Side-chain replacements in a minibinder against a PRC-barrel protein

The target was a PRC-barrel domain-containing protein from Erythrobacteraceae, possibly a single domain of it. Its site combined an acidic stretch near the N-terminus with a partly hydrophobic surface of β-strands. All structures and binding outcomes described here were computed predictions, not experimental measurements.

Target sequence: MTDTHDRFDELEDLGHWQLVNHEQDIRGFPVMDQTGKSYGTIKDLLVDKTKEHVAAVRLDDGRMVAASNLEIRNREVIYHNDGAASRMDYARVRRPD

Starting binder, 87 residues: NLLEEEGLSPEERERRNLRAVRLAIRWIKRLKRAKKKGNERKIKRALGIIFILMEEMTPASRRFIFRLMKRMGVGEFLPYLVFPPNQ

In silico complex, binder last:
Amino acid sequence: MTDTHDRFDELEDLGHWQLVNHEQDIRGFPVMDQTGKSYGTIKDLLVDKTKEHVAAVRLDDGRMVAASNLEIRNREVIYHNDGAASRMDYARVRRPD
Amino acid sequence: NLLEEEGLSPEERERRNLRAVRLAIRWIKRLKRAKKKGNERKIKRALGIIFILMEEMTPASRRFIFRLMKRMGVGEFLPYLVFPPNQ
């Protein structure tokens, strides 16, 4: 039986995938928690090819944060340690034609 | 149907957990090789994959993976997999 878990082997930067909603391109946005503590800026979006959404982000210092913990606001992203609203609707992607 | 997709059956959840552990072990071995060769791109790729696999694990399995990474000489990368890094 071949390895049917290859979707985990295909986690990668956004690359040629397109965000369905271009306003959800949060690269360059600062990440803060609700107390205002800064965690850096978003460098890359990590795509789960099977689920066709952004599964995580990578910060400028290499740390990764699950998309389910992020809330997108105007020009900033808020980290929630107990999970955030919009977890399942965050940043859908599609392959271009 | 989101609750169904998030592993509602205990048996389905445990199957996903064990599969994620097996795949993570393979990627930890790849991470170790990438570290030995100094290949930063492959290090970042392996860490991203391990991170996503750990999201599908039970807490006990995550602790096992942390211990395994330390034993295999790649424990220095654990801060990239835990957020926030300090409690």

In the starting model, the binder's second helix lay against target D3, H5 and D9. Its third helix covered target F8, A55, A56 and M64 to A66, while its C-terminal segment ran past target G62 to V65 and Y79. Each candidate was compared with the parent sequence, meaning the best design up to that point. Replacements always refer to the binder.

(1) The first candidate combined R26→L, L47→M and F83→E. R26 had formed a salt bridge with target D3, L47 had grazed target M64, and F83 had rested on target Y39, L59, R63, V65 and Y79. The calculation disfavored it, and no reliable binding pose emerged. Placing a carboxylate on a largely hydrophobic patch was a plausible cause, as was losing the salt bridge.

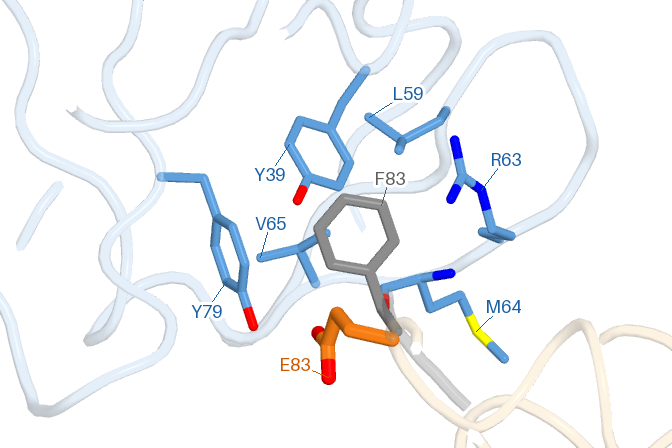
F83→E beside target Y39, L59, R63, V65 and Y79, with the old side chain gray, the new one orange and the target's residues blue. Only one of the repeated predictions is pictured each time, with dashes for its possible hydrogen bonds; only those that persist from model to model count as bonds in the text.

(2) F51→H and L53→I altered the third helix, where F51 had lain across target A56, M64, V65 and A66, and L53 against target F8. This candidate was expected to be a much weaker binder and could not be placed with confidence. The smaller, more polar histidine probably suited that surface poorly, although β-branched isoleucine may also have disturbed the helix.

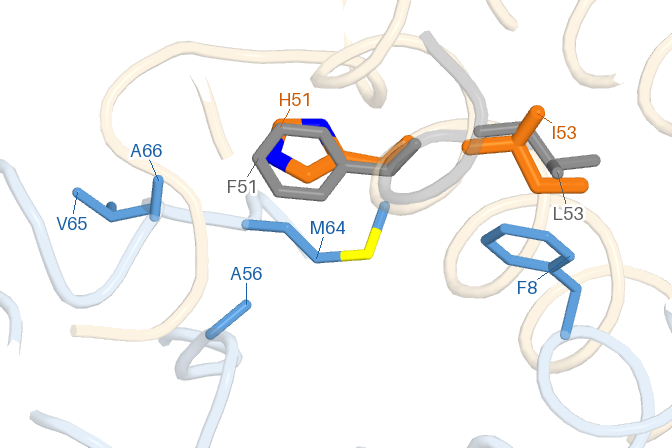
F51→H and L53→I, superposed on the parent pose, with target F8, A56 and M64 to A66.

(3) K42→R changed a third-helix residue with no stable target contact, and L81→M a loop residue that only brushed target M64. Together they were predicted to improve binding greatly, and the candidate became the parent sequence. Neither new side chain gained a contact, so the size of the effect was not readily explained. Elsewhere, binder E4 packed against target K51 and binder E56 formed a salt bridge with it, while binder L23 left target H5.

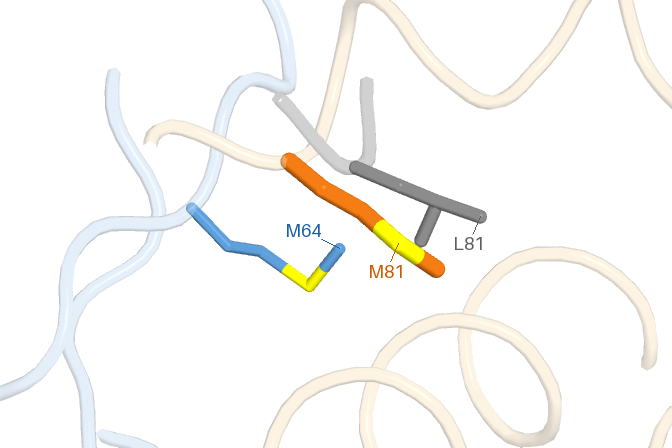
L81→M next to target M64.

(4) E6→L, L47→K and P84→Q came next. E6, in the first helix, had held no lasting contact, L47 had skimmed target M64, and P84 had packed on target N81 and G83. The calculation strongly disfavored the combination and gave no dependable pose. A charge beside the methionine, or a loop loosened by the loss of proline, could have been responsible.

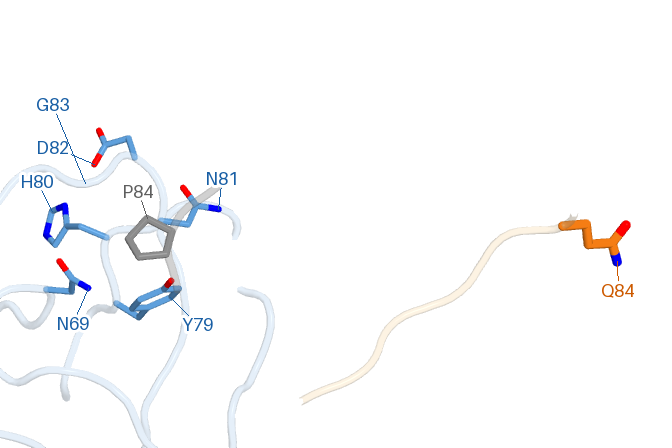
P84→Q, superposed on the parent pose, near target N69 and Y79 to G83.

(5) This candidate carried I49→L and Y80→F. I49 had packed on target F8, while Y80, in the fifth helix, had lain on target G62 and R63 and shared a backbone hydrogen bond with target M64. The pair was predicted to impair binding severely, leaving the pose unresolved. Both changes were conservative, which suggested that the isoleucine's shape or the tyrosine's hydroxyl mattered.

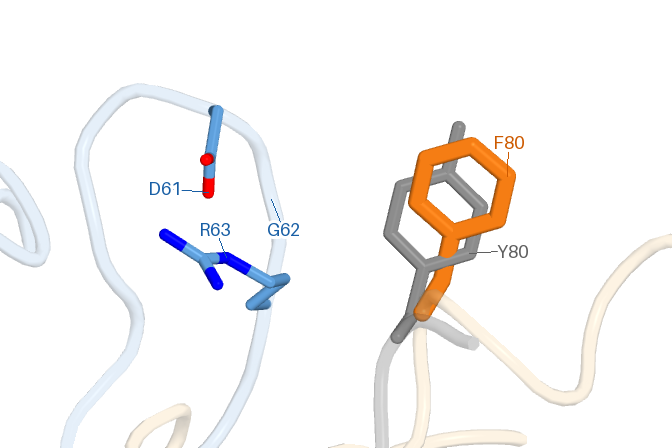
Y80→F, superposed on the parent pose, beside target D61, G62 and R63.

(6) R26→M and W27→N replaced second-helix residues that by then had no persistent target contact, and E56→S removed salt bridges to target R7 and K51. The candidate was expected to be a stronger binder and became the parent sequence. M26 and S56 made no stable contact, but N27 hydrogen-bonded to target T4. The pose shifted: binder R41 paired with target D13, binder R45 hydrogen-bonded to the side chain and backbone of target H5, and binder L53 left target F8. A better fit to the target's polar N-terminal stretch seemed likely, though no single replacement could be credited.

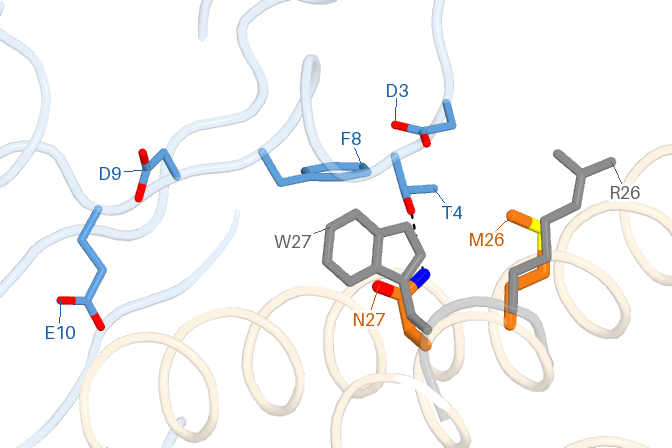
W27→N and R26→M, with target D3, T4, F8, D9 and E10.

(7) N27→W restored tryptophan where asparagine had bonded to target T4, and I52→M changed a third-helix residue seated on target F8 and A55. The calculation heavily disfavored this candidate, for which it found no trustworthy pose. The longer, more flexible methionine may have fitted the hydrophobic surface less well than compact isoleucine.

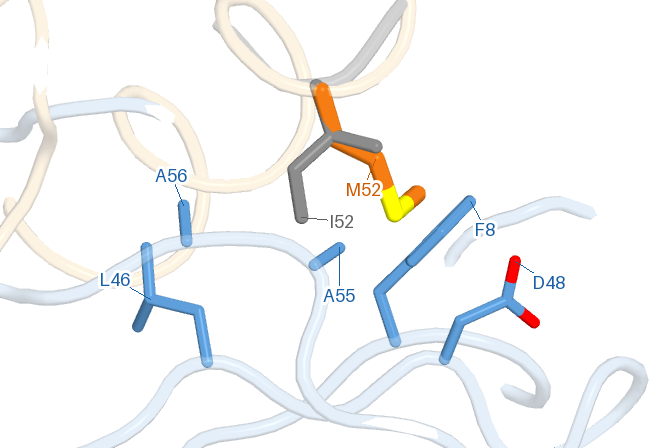
I52→M, superposed on the parent pose, among target F8, L46, A55 and A56.

(8) N1→S, K44→R and G48→R were made together. N1 had no regular contact, and G48 had barely reached target L46, R58 and M64. K44 had formed a salt bridge with target E10, packed on target R58 and bonded to it through the backbone. The set was predicted to impair binding. R48 engaged target F8, D9 and E10, but both new arginines sat near the positive charge of target R58. K44's interactions disappeared, as did binder N27's bond to target T4 and binder R41's to target D13. Crowding and repulsion probably outweighed the new salt bridges.

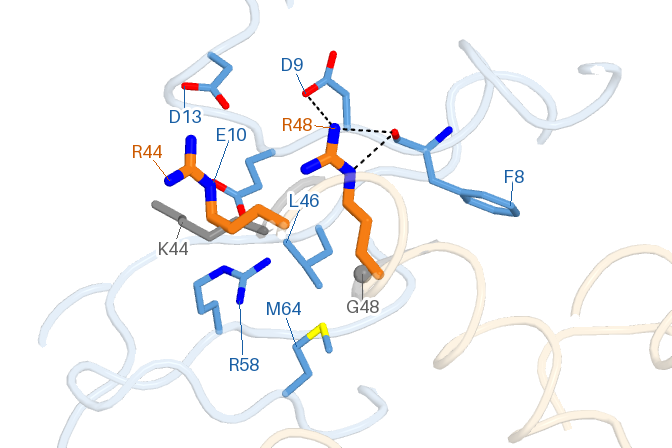
G48→R and K44→R, with target F8, D9, E10 and R58.

(9) N27→W was paired with I49→N, changing the hydrogen-bond partner of target T4 and a side chain packed on target T4 and F8. Predicted binding was essentially unchanged, and the parent sequence was retained. W27 packed on target H5 and bonded to its backbone, and N49 did likewise with target F8. These gains may have offset the loss of binder R45's hydrogen bonds to target H5. Tryptophan could thus be accommodated at 27, casting more suspicion on I52→M in candidate 7.

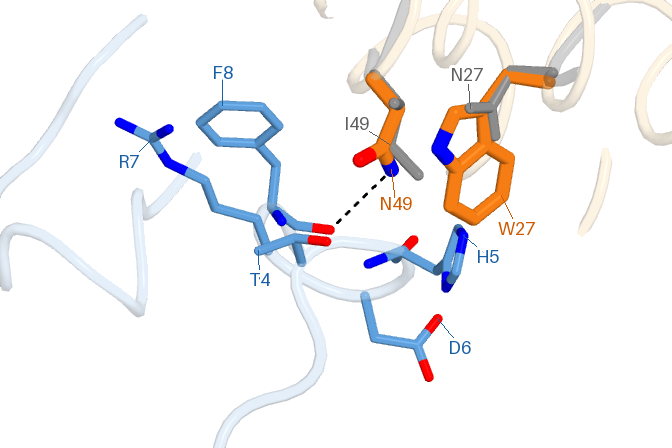
I49→N and N27→W along target T4 to F8.

(10) R45→M replaced a third-helix arginine that had bonded to target H5 and formed a salt bridge with target D9, while P84→D replaced the proline resting on target N81. A much weaker binder was expected. M45 held no contact, D84 lay against target D82, and the pose moved, separating binder N27 from target T4 and binder R41 from target D13. Removing a positive charge and adding a negative one probably suited this acidic target badly.

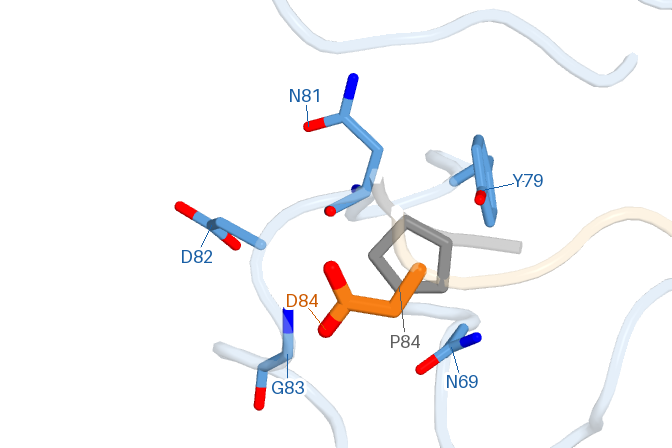
P84→D near target Y79, N81, D82 and G83.

(11) R45→N changed the same partner of target H5 and D9, alongside F83→M at a loop position now only glancing off target Y79. The calculation disfavored the pair by a wide margin. M83 kept that faint contact, and N45 bonded to the backbone of target H5 and F8 but lost the salt bridge. Hydrogen bonding alone apparently could not substitute for arginine's charge and reach.

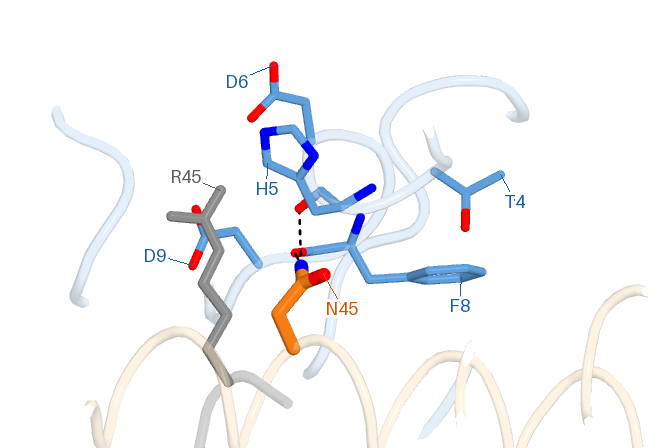
R45→N with target H5, F8 and D9.

(12) N27→R and P84→I altered the residues touching target T4 and N81, respectively. They were predicted to impair binding substantially. R27 bonded to the backbone of target T4 and packed on target H5, while I84 met target N69 and G83. Binder R45 lost its packing on target H5 and D9, so the two arginines may have competed for space, or the loop may have needed proline's rigidity.

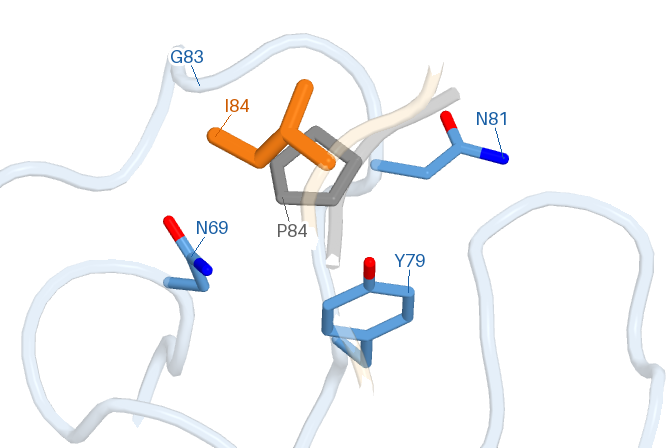
P84→I with target N69, Y79, N81 and G83.

(13) K44→R changed the lysine beside target E10 and R58, and F51→Y the ring covering target A56 and M64 to A66. The calculation showed no real preference, so the parent sequence stayed. R44 kept the lysine's contacts and added a salt bridge to target D13, perhaps offset by repulsion from target R58. Y51 preserved the packing and bonded to the backbone of target A66. Unlike histidine, tyrosine retained the six-membered ring that this surface seemed to suit.

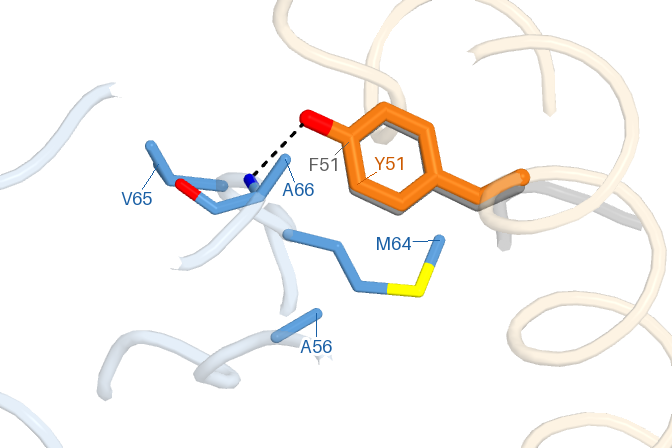
F51→Y over target A56, M64, V65 and A66.

(14) R30→N, M81→L and P84→H affected, in turn, a second-helix salt bridge to target D3, a faint contact with target M64 and packing on target N81. This candidate was expected to be a far weaker binder. L81 still grazed target M64, but N30 and H84 made no lasting contacts. In the shifted pose, binder F83 gained target Y39 and L59, while binder V82 lost target R63 and binder R45 loosened its hold on target H5 and D9. Weakened anchoring at both ends of the site was a possible explanation.

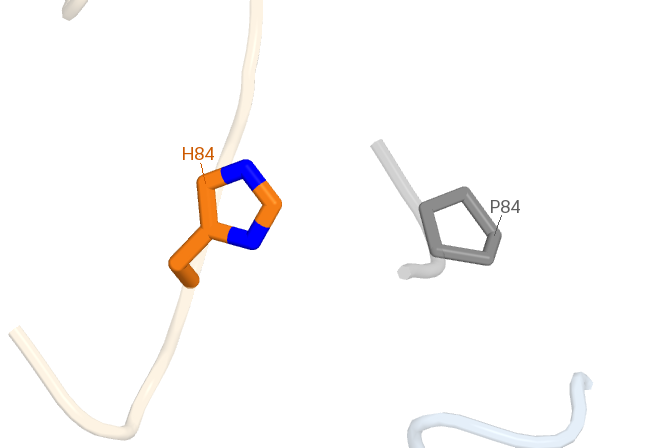
P84→H, with the parent binder superposed on the new pose and no target residue close enough to be drawn.

(15) L47→M changed a residue just within reach of target M64, and Y80→W enlarged the ring on target G62 and R63. The calculation strongly disfavored the result. M47 packed on target M64 and W80 kept the tyrosine's contacts, but the pose shifted. Binder R41 lost its salt bridge to target D13, and binder K44 and R45 lost hydrogen bonds to target R58 and H5. The bulkier ring or longer side chain may have levered the third helix out of position.

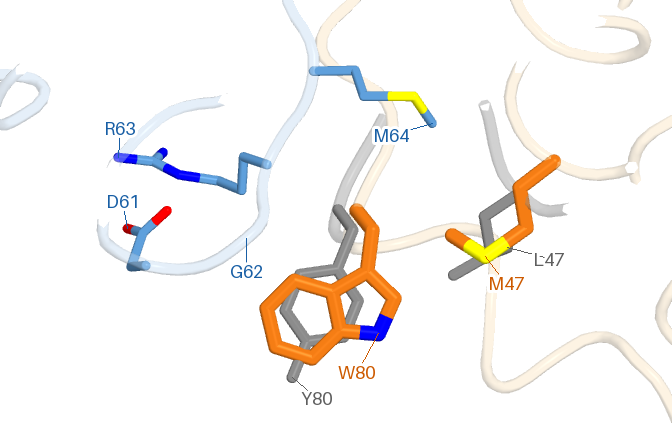
Y80→W and L47→M beside target D61 to M64.

(16) I49→L and Y80→F, at the contacts with target T4 and F8 and with target G62 to M64, were joined by E55→K, whose glutamate had packed on target A66. Binding was predicted to be severely impaired, and no credible pose was obtained. This echoed candidate 5, so the charge reversal was not needed to explain it. Since position 49 had accepted asparagine, the missing hydroxyl at 80 was a reasonable suspect, although leucine was not cleared.

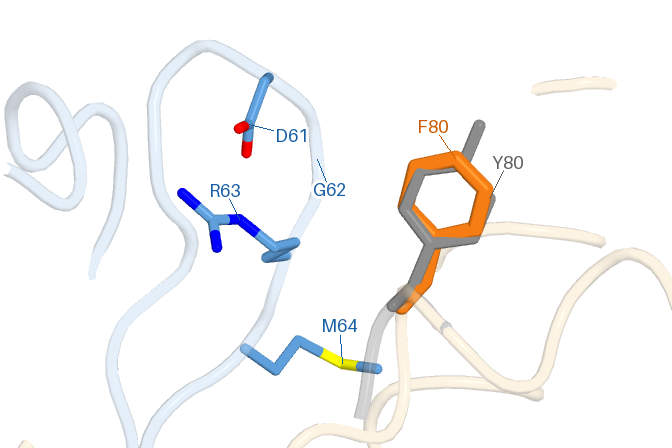
Y80→F, superposed on the parent pose, with target D61 to M64.

(17) N27→W, K44→R and S56→E changed the partner of target T4, the partner of target E10 and R58, and a serine without stable contacts. The candidate was expected to be a weaker binder. W27 scarcely reached target T4 and H5, R44 kept the lysine's contacts near the like charge of target R58, and E56 regained salt bridges to target R7 and K51. Binder R45, however, lost its packing on target H5 and D9 and a hydrogen bond to H5, which may have cost more than the bridges returned.

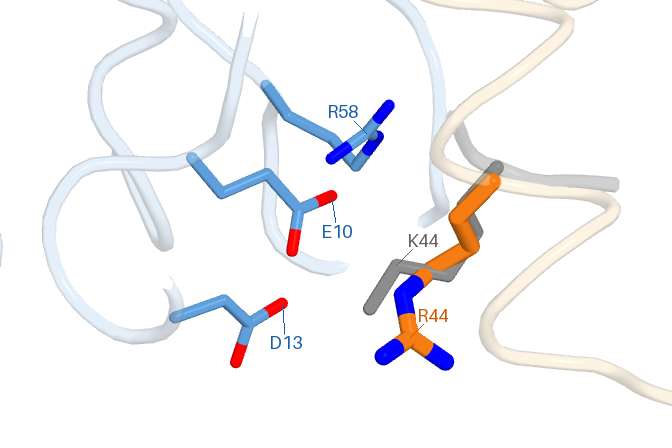
K44→R with target E10, D13 and R58.

The best design overall was candidate 6, which carried K42→R, L81→M, R26→M, W27→N and E56→S. Its interface was modelled with confidence, and it was expected to be a much stronger binder than the starting design.

Final sequence: NLLEEEGLSPEERERRNLRAVRLAIMNIKRLKRAKKKGNERRIKRALGIIFILMESMTPASRRFIFRLMKRMGVGEFLPYMVFPPNQ

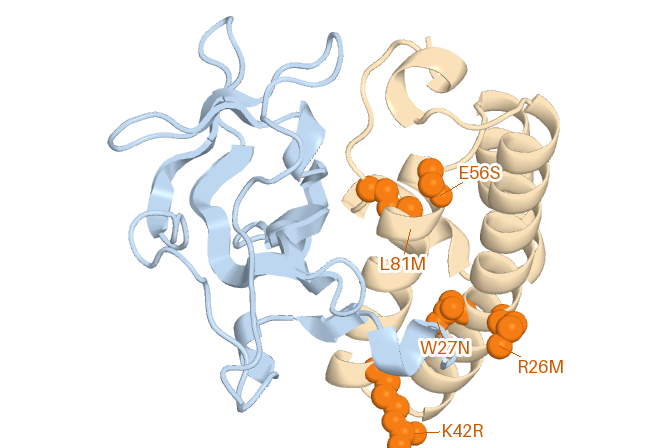
The final complex, with the target pale blue, the binder pale orange and the side chains that differ from the start as orange spheres.

Because replacements always came in groups, preferences at individual positions remained inferences. The predictions favored positive side chains facing the target's acidic stretch: binder R30 at target D3, R41 at D9 and D13, K44 at E10, and especially R45 at H5 and D9. On the hydrophobic surface they favored binder I52 against target F8 and A55, and phenylalanine or tyrosine at 51 over target A56 and M64 to A66. Binder N27 and I49 suited target T4 and F8, though tryptophan and asparagine were tolerated there as a pair. At the C-terminal end, binder Y80 and V82 made backbone hydrogen bonds with target M64, and P84 rested on target N81. Every candidate that replaced R45, L47, Y80 or P84 was disfavored. The predictions also argued against crowding positive charge beside target R58, and against gaining new contacts at the expense of the third helix's existing hold on the acidic stretch.